Shaping a minibinder for a fructose transporter subunit

An arginine, long and positively charged, stands beside a hydrophobic patch on our target, the PTS fructose transporter subunit IIB from Psychromonas sp.

The target sequence, possibly one domain of the protein: MSYKYLVYNLKDETKDHKMKKILAVTACTAGVAHTYMAAKILEKKAKERGLEIKVEKQGANGIDGRITQQDVEEASGIIFATDVGVTEMERFEGLVSVQGKVKDGIK

The starting binder, a helical protein of 74 residues: NNVDIYKEHRRYYREFERALKNGDGEEFFEIKIEMMLFVLENDLSKEERELFIDMEDYFDREFDRLKEEEDEDQ

Modelled complex:
């Protein structure tokens, strides 16, 4: 396997172990629709940047897309797109994190 | 090839200003997402991340203030 050949043909976001896995949690008190809308935006923007992303949606009906311990071990960081109250927050201790609160959008 | 964090910080600042001036909450949220992805993608140091977190906090407060003024006028 020609390691140098692969390096020459990759951009930073597509280098071997430089393709980052990002986690996110969405949880909006405004409702399920806002929670899933936030998740779709995260997925779209991450794909545009060449990033792998897994988004956990938390709501009244439970958790959709639950982040596993393996996901945490593989991830470079996590985005909390939440208003407050992330369930089982201890799973994410030690991860680099940033928070972007979902505001009630002006339509 | 080095990421110019101060240039990017100024770019996001202007984008946030525009979204705030337009009252466009969806645009405001999309800019947050793009900025947070930028921060994590480029492995910024804690000090560097704080520059972007501080800016986000500022604009969140400004957005909240505008929402409160709008609600009071109703």
């Amino acid at each position: 396997m020609s390691y140098k050949y692969l390096v020459y043909n990759l951009k930073d976001e597509t280098k071997d172990h430089k393709m980052k896995k990002i986690l996110a949690v969405t949880a909006c008190t405004a409702g399920v629709a806002h929670t899933y809308m936030a998740a779709k935006i995260l997925e779209k923007k991450a794909k545009e940047r060449g990033l792998e992303i897994k988004v956990e949606k938390q709501g009244a009906n439970g958790i959709d897309g639950r982040i596993t311990q393996q996901d945490v071990e593989e991830a470079s960081g996590i985005i909390f797109a939440t208003d407050v109250g992330v369930t089982e927050m201890e799973r994410f201790e030690g991860l680099v994190s940033v928070q972007g609160k979902v505001k009630d959008g002006i339509k | 090839n080095n990421v110019d964090i101060y240039k990017e910080h100024r770019r996001y600042y202007r984008e946030f200003e525009r979204a705030l001036k337009n009252g466009d909450g969806e645009e405001f949220f999309e800019i947050k997402i793009e900025m947070m992805l930028f921060v994590l993608e480029n492995d910024l140091s804690k000090e560097e991340r704080e520059l972007f977190i501080d800016m986000e906090d500022y604009f969140d407060r400004e957005f909240d203030r505008l929402k409160e003024e709008e609600d009071e006028d109703q």

Every structure and outcome here is a computer's prediction, and none is a measurement. Each variant is built on the best design so far, called the template, and compared with it. Replaced residues belong to the binder, and the residues they touch belong to the target.

1. What happens on changing tyrosine 12 to glutamate and lysine 67 to valine, where the old residues graze Arg49 and Ile106, respectively? Predicted binding is much weaker. Neither new residue keeps a steady contact, and the binder's Asp43 loses its salt bridge to Lys20, while its Met36 and Leu37 lose some packing. The faint original contacts hardly explain so large a drop.

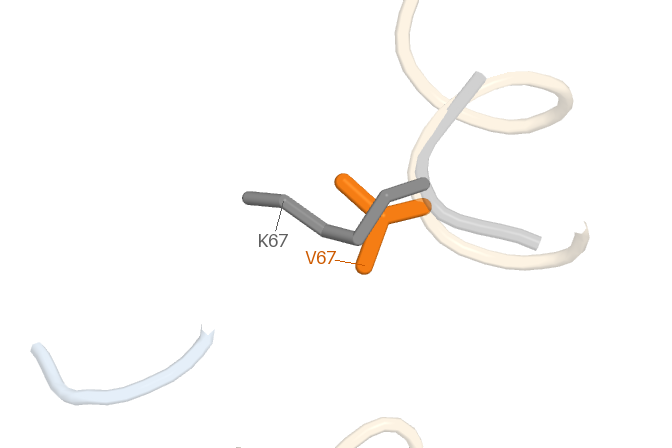
Lysine 67 to valine, with the old side chain gray and the new one orange; target residues, blue in these close-ups, are too distant to appear. The close-ups each come from a single predicted structure, whose polar contacts are dashed; the discussion ignores those that don't recur across predictions.

2. Phe29 rests against Ala38, Ile41, Ala81 and Val102, and Lys32 hydrogen-bonds to the backbone of Lys101. How does the binder take phenylalanine 29 to tyrosine with lysine 32 to leucine? Predicted affinity decreases, and the pose changes. Tyr29 trades Val102 for Leu42, while Leu32 meets Ile79 and Ala81. A hydroxyl in hydrophobic surroundings or the lost hydrogen bond could be responsible.

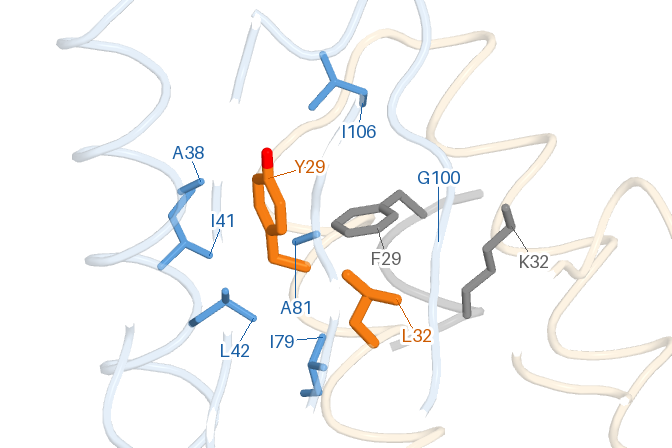
Phenylalanine 29 to tyrosine and lysine 32 to leucine, near target Ala38, Ile41, Leu42, Ile79 and Ala81.

3. What about phenylalanine 28 to histidine, isoleucine 33 to leucine and phenylalanine 38 to leucine? Ile33 contacts Ile41, Leu42 and Lys45, while Phe28 only brushes Lys103 and Phe38 brushes Arg49. Predicted binding is about the same. His28 has no steady partner, Leu33 keeps Ile41 and Leu42, and Leu38 leans on Arg49. Similar hydrophobic coverage probably explains the tolerance.

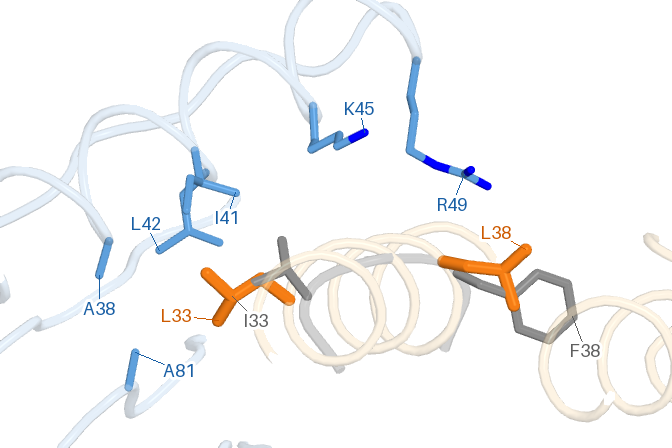
Isoleucine 33 to leucine and phenylalanine 38 to leucine, with target Ile41, Leu42, Lys45 and Arg49.

4. Leu40 nestles among Ile22, Gly77, Ile78, Ile79 and Val98, and Ile33 covers Ile41, Leu42 and Lys45. What follows from isoleucine 33 to tryptophan and leucine 40 to tryptophan? The pair is computed to be highly unfavorable, and no reliable pose emerges. One or both bulky rings may be too large for the space.

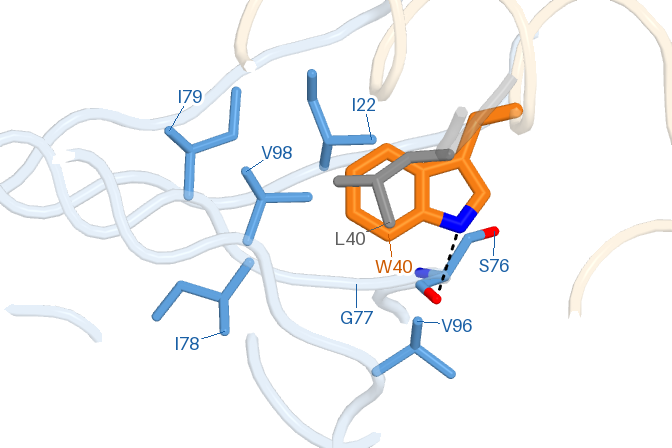
Leucine 40 to tryptophan, among target Ile22, Gly77, Ile78, Ile79 and Val98.

5. How do phenylalanine 29 to isoleucine, glutamate 30 to proline and lysine 32 to asparagine fare? Phe29 fills its hydrophobic patch, Glu30 lies against Ile41 and Lys45, and Lys32 bonds to Lys101. Predicted binding is weaker. Ile29 holds only Val102, and the other two barely reach the target. Shorter side chains seem to leave the surface uncovered, and proline may also strain the helix.

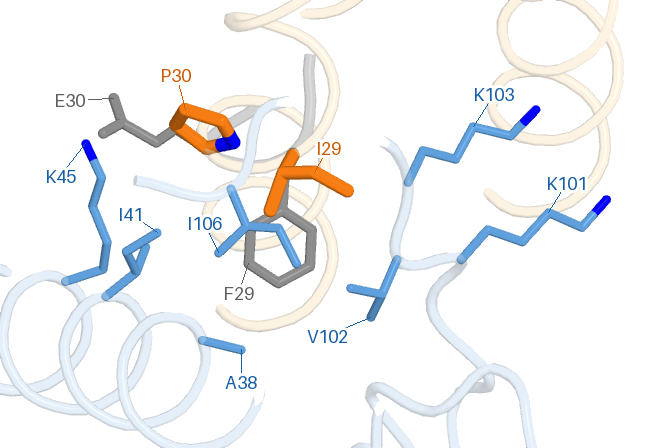
Phenylalanine 29 to isoleucine and glutamate 30 to proline, with target Ala38, Ile41, Lys45 and Val102.

6. Leu40 occupies the pocket by Ile22 and Ile79, Phe63 rests on Ile106, and Lys67 skims that same residue. What comes of leucine 40 to lysine, phenylalanine 63 to tyrosine and lysine 67 to methionine? Predicted affinity decreases sharply, with no dependable placement of the binder. Burying lysine's charge in a hydrophobic pocket is the likeliest cost, though it is not tested alone.

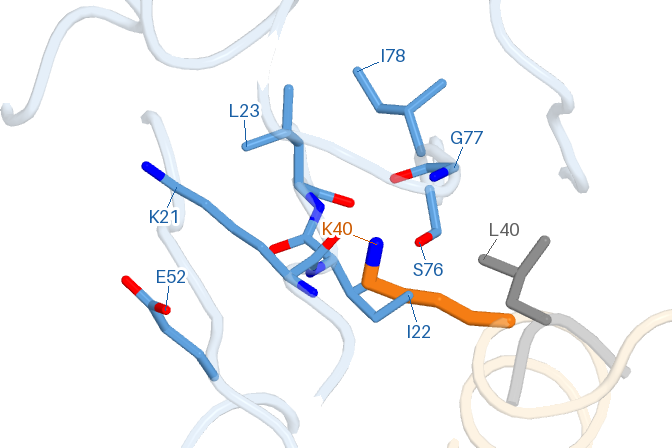
Leucine 40 to lysine, overlaid on the template's pose near target Ile22, Gly77 and Ile78.

7. Does anything change with aspartate 24 to lysine and phenylalanine 63 to isoleucine? Asp24 has no steady partner, and Phe63 touches Ile106. Predicted affinity holds roughly level. Neither new residue makes a lasting contact, which suggests that the ring's contact with Ile106 is dispensable.

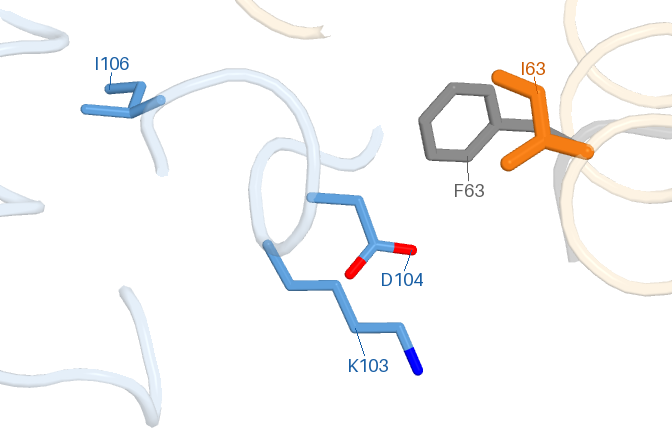
Phenylalanine 63 to isoleucine, near target Lys103, Asp104 and Ile106.

8. Leu37 sits among Lys45, Ala46, Arg49, Leu51 and Ile79, while Glu41 forms a salt bridge with Arg49 and touches Leu51. What is the effect of leucine 37 to tyrosine with glutamate 41 to aspartate? Predicted binding is far weaker, and the pose is uncertain. A larger ring may fit the hollow less well, and the shorter acid may fall short of its partners.

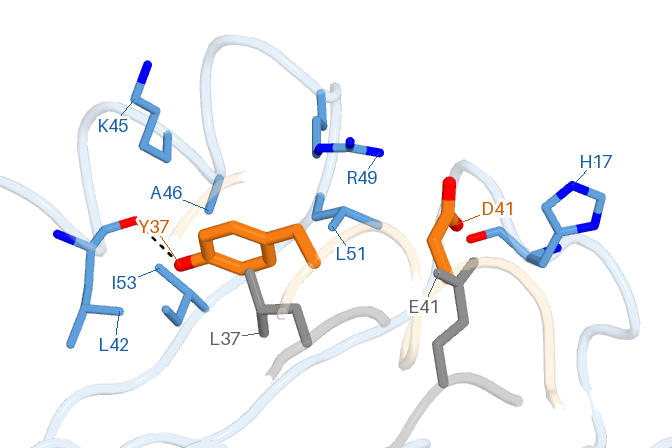
Leucine 37 to tyrosine and glutamate 41 to aspartate, with target Lys45, Ala46, Arg49 and Leu51.

9. What results from glutamate 30 to valine, methionine 36 to glutamine and aspartate 43 to proline? Glu30 contacts Ile41 and Lys45, Met36 lies across Ile79, Val98, Gln99 and Gly100, and Asp43 pairs with Lys20. The combination is computed to be strongly unfavorable. Val30 keeps only Ile41, Gln36 keeps Ile79 and Val98, and the salt bridge disappears. Losing that charge pair and putting an amide on hydrophobic strands may both hurt.

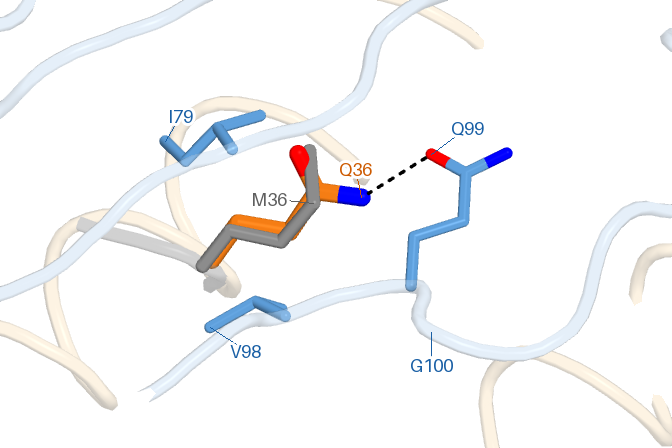
Methionine 36 to glutamine, beside target Ile79, Val98, Gln99 and Gly100.

10. Gly23 barely reaches Ile106, Lys32 bonds to the Lys101 backbone, and Asn42 grazes Arg49. How does the binder respond to glycine 23 to methionine, lysine 32 to tyrosine and asparagine 42 to tyrosine? Predicted affinity decreases. Met23 finds no steady partner, Tyr32 bonds to the Gly100 backbone instead, and Tyr42 still only grazes Arg49. The contacts offer no clear cause, although the binder's loop may need glycine's flexibility.

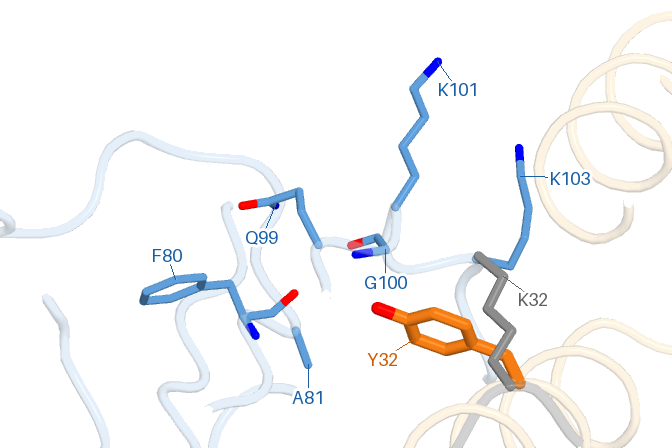
Lysine 32 to tyrosine, near target Gln99, Gly100 and Lys101.

11. Where do phenylalanine 29 to histidine, glutamate 30 to alanine and leucine 40 to isoleucine lead? Phe29 and Glu30 both contact Ile41, among other residues, and Leu40 fills the pocket by Ile79. The result is weaker predicted binding. His29 and Ala30 scarcely touch the target, while Ile40 gives up Ile78 and Ile79 for Val96 and Ser97. The polar ring seems a poor match for the patch, and isoleucine's branching may also matter.

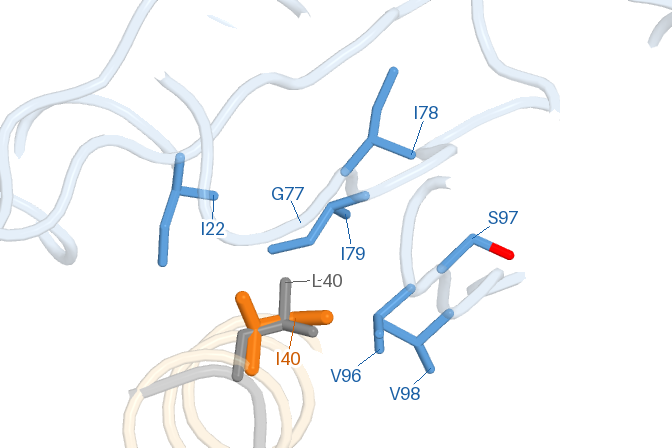
Leucine 40 to isoleucine, among target Ile22, Ile79, Val96, Ser97 and Val98.

12. Ile33 meets Ile41, Leu42 and Lys45, while Phe38 and Val39 lightly touch Arg49 and Val98, respectively. What do isoleucine 33 to threonine, phenylalanine 38 to tyrosine and valine 39 to serine do? Predicted binding is essentially unchanged. Thr33 retains Leu42 and Lys45, the other two stay marginal, and the binder's Glu30 gains a salt bridge to Lys44. Position 33 apparently does not require a large hydrophobic group.

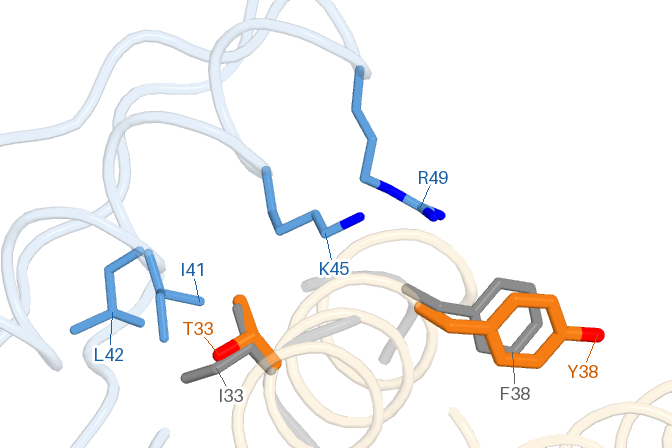
Isoleucine 33 to threonine and phenylalanine 38 to tyrosine, with target Ile41, Leu42, Lys45 and Arg49.

13. And leucine 37 to glutamine, phenylalanine 38 to isoleucine and lysine 67 to arginine? Leu37 fills the hollow by Ala46, Leu51 and Ile79, whereas Phe38 just brushes Arg49 and Lys67 brushes Ile106. Predicted affinity decreases greatly, and the binder cannot be placed with confidence. Suspicion falls on Gln37, since a polar amide is costly to bury.

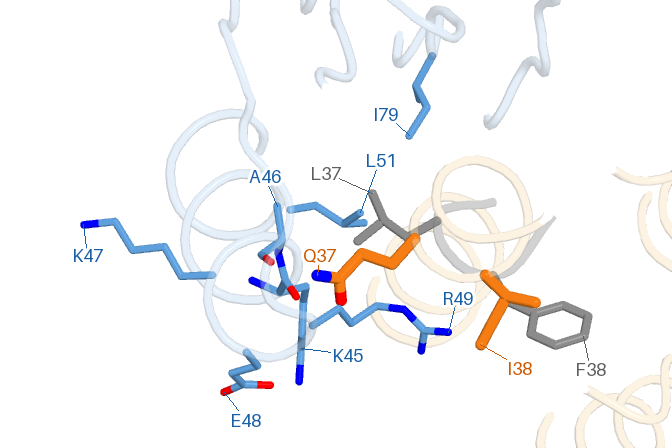
Leucine 37 to glutamine and phenylalanine 38 to isoleucine, overlaid on the template's pose near target Ala46, Arg49, Leu51 and Ile79.

14. Glu26 has no steady contact, Leu37 occupies its hollow, and Phe63 lies on Ile106. What happens with glutamate 26 to isoleucine, leucine 37 to tyrosine and phenylalanine 63 to tyrosine? The set is computed to be unfavorable. Ile26 reaches Ile106, Tyr63 moves to Lys103, and Tyr37 keeps leucine's partners while bonding to the Leu42 backbone. Yet the binder's Leu40 loses Ile78 and its Asp43 loses Lys20, so the ring at 37 may fit at its neighbors' expense.

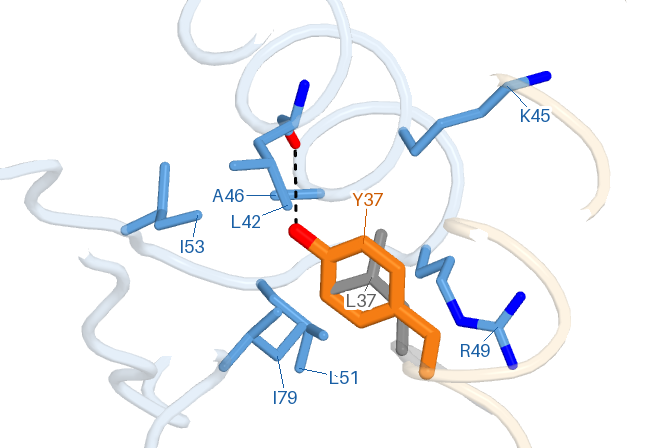
Leucine 37 to tyrosine, among target Leu42, Lys45, Ala46, Arg49, Leu51 and Ile79.

15. How do glutamate 34 to aspartate and glutamate 41 to glutamine work out? Glu34 forms a salt bridge with Lys45, and Glu41 forms one with Arg49 while touching Leu51. Predicted binding is stronger, and this variant becomes the template. Asp34 takes over the bridge to Arg49. Gln41 keeps Leu51, hydrogen-bonds to both the side chain and backbone of Arg49, and bonds to Lys20 through its own backbone. The binder's Tyr12 also bonds to Arg49. This richer network is the probable gain, helped by an amide that can both donate and accept hydrogen bonds.

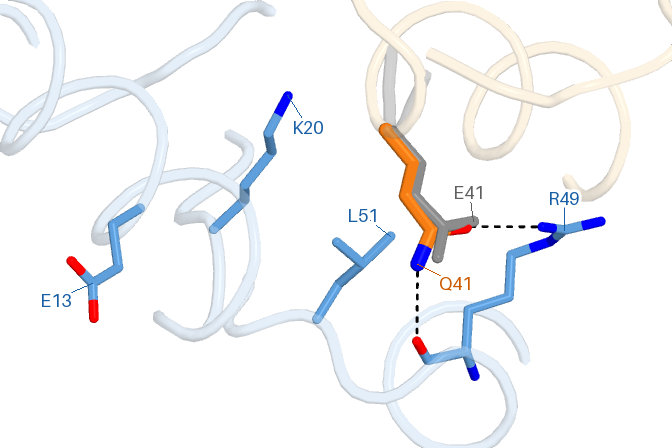
Glutamate 41 to glutamine, with target Lys20, Arg49 and Leu51.

16. In this template, Glu26 skims Ile41 and Gly105, Ile33 contacts Ile41, Leu42 and Lys45, and Lys67 grazes Asp104. What follows from glutamate 26 to isoleucine, isoleucine 33 to alanine and lysine 67 to methionine? Predicted affinity increases, and all three replacements pass into the template. Ile26 settles on Met37 and Ile106, Ala33 touches only Leu42, and Met67 has no steady partner. New hydrophobic contact or a closer fit around alanine may help. Ile26 alone is no guarantee, as variant 14 also carries it.

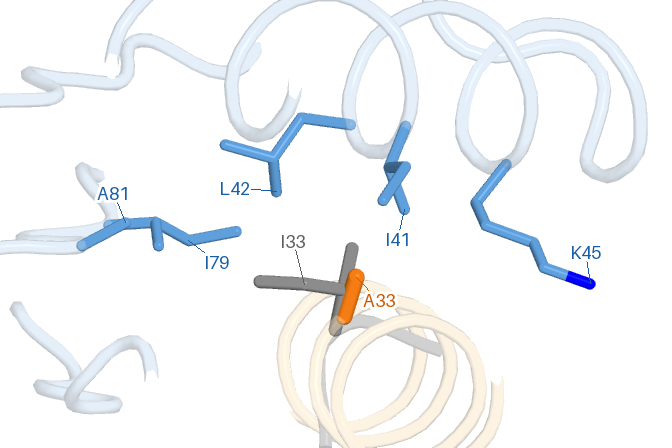
Isoleucine 33 to alanine, near target Ile41, Leu42 and Lys45.

17. What is the effect of tyrosine 12 to histidine, alanine 33 to glycine and aspartate 60 to glutamate? Tyr12 hydrogen-bonds to Arg49, Ala33 touches Leu42, and Asp60 rests against Lys103. Predicted binding is much weaker. All three new residues make only glancing contact, and the binder's Phe29 loses Ile106. The missing hydrogen bond may matter, and glycine may loosen the main binding helix.

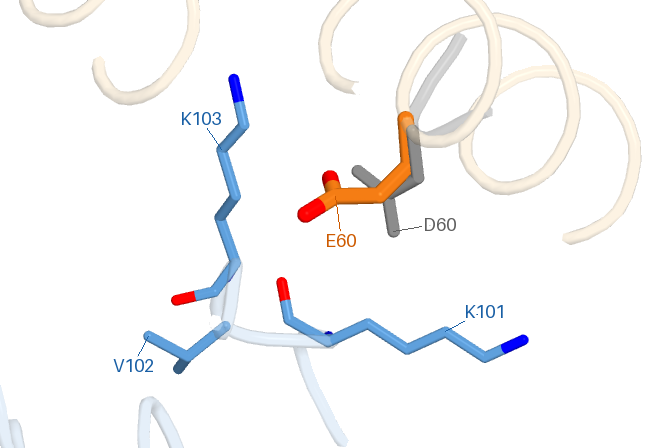
Aspartate 60 to glutamate, near target Lys101, Val102 and Lys103.

18. Phe29 now spans Ala38, Ile41, Leu42, Ala81, Val102 and Ile106, Asp34 touches Lys45 and pairs with Arg49, and Phe38 leans on Arg49. How do phenylalanine 29 to leucine, aspartate 34 to tyrosine and phenylalanine 38 to leucine fare? They are computed to be very unfavorable, with no trustworthy pose. Because Leu38 is tolerated in variant 3, losing the ring at 29 or the charge at 34 is the more plausible cause.

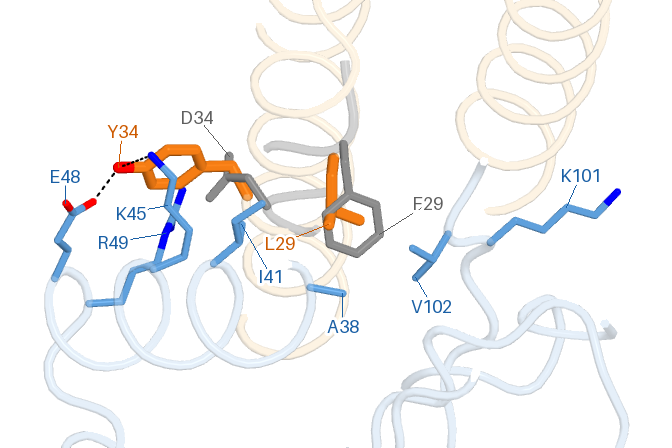
Phenylalanine 29 to leucine and aspartate 34 to tyrosine, with target Ala38, Ile41, Lys45, Arg49 and Val102.

19. What comes of isoleucine 26 to threonine, glutamate 30 to histidine and aspartate 60 to glutamate? Ile26 covers Met37 and Ile106, Glu30 contacts Ile41 and Lys45 and pairs with Lys44, and Asp60 meets Lys103. Predicted affinity decreases. Thr26 only grazes Gly105, and His30 keeps the packing but loses the salt bridge. Glu60 gains a bridge to Lys103, apparently too little to compensate.

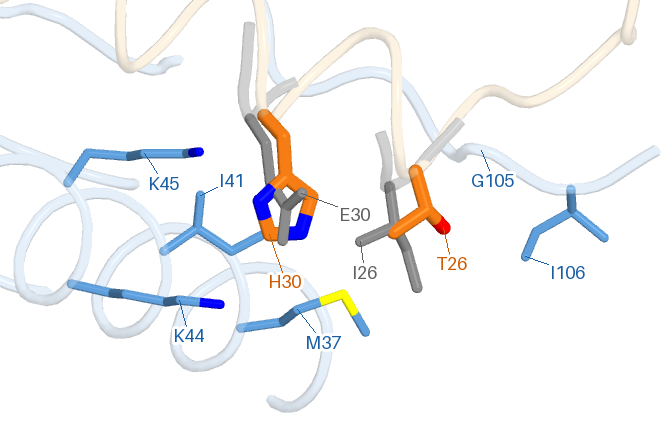
Isoleucine 26 to threonine and glutamate 30 to histidine, with target Met37, Ile41, Lys44, Gly105 and Ile106.

The best design is variant 16, which carries Ile26, Ala33, Asp34, Gln41 and Met67. Its predicted binding is far stronger than that of the starting binder, and its interface is modelled with confidence.

Its sequence: NNVDIYKEHRRYYREFERALKNGDGIEFFEIKADMMLFVLQNDLSKEERELFIDMEDYFDREFDRLMEEEDEDQ

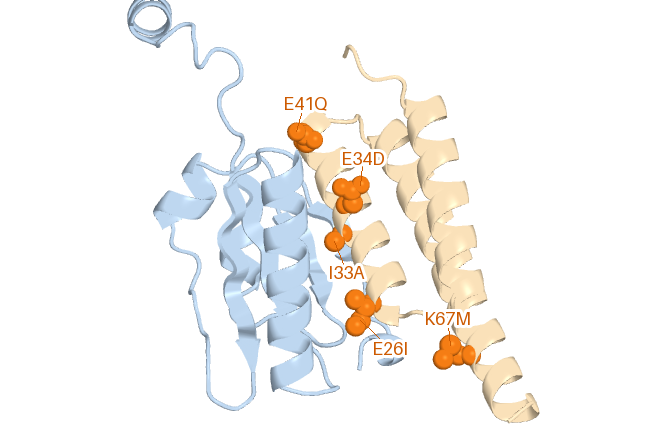
The whole final complex, with the target pale blue, the binder pale orange and the side chains that differ from the start as orange spheres.

The predictions favor a binder whose second helix lays a hydrophobic stripe along the target: Phe29 by Ala38 and Val102, Met36 across the strands, Leu37 by Ala46 and Leu51, and Leu40 by Ile22 and Ile79. Isoleucine at 26 extends the stripe to Met37 and Ile106. Position 33 accepts modest side chains, with alanine in the best design.

Around the stripe, the predictions favor polar partners for the target's positive residues. The binder's Asp34, Gln41 and Tyr12 hold Arg49, its Glu30 pairs with Lys44, Asp43 with Lys20 and Asp64 with Lys103, and its Lys32 bonds to the Lys101 backbone. Binder positions 24, 28, 38, 39 and 63 appear more forgiving. Because replacements always come in groups, individual blame is an inference, but the predictions argue against losing phenylalanine at 29, placing polar or bulky groups at 37 and 40, using tryptophan or glycine at 33, and removing the acids that meet the target's positive rim.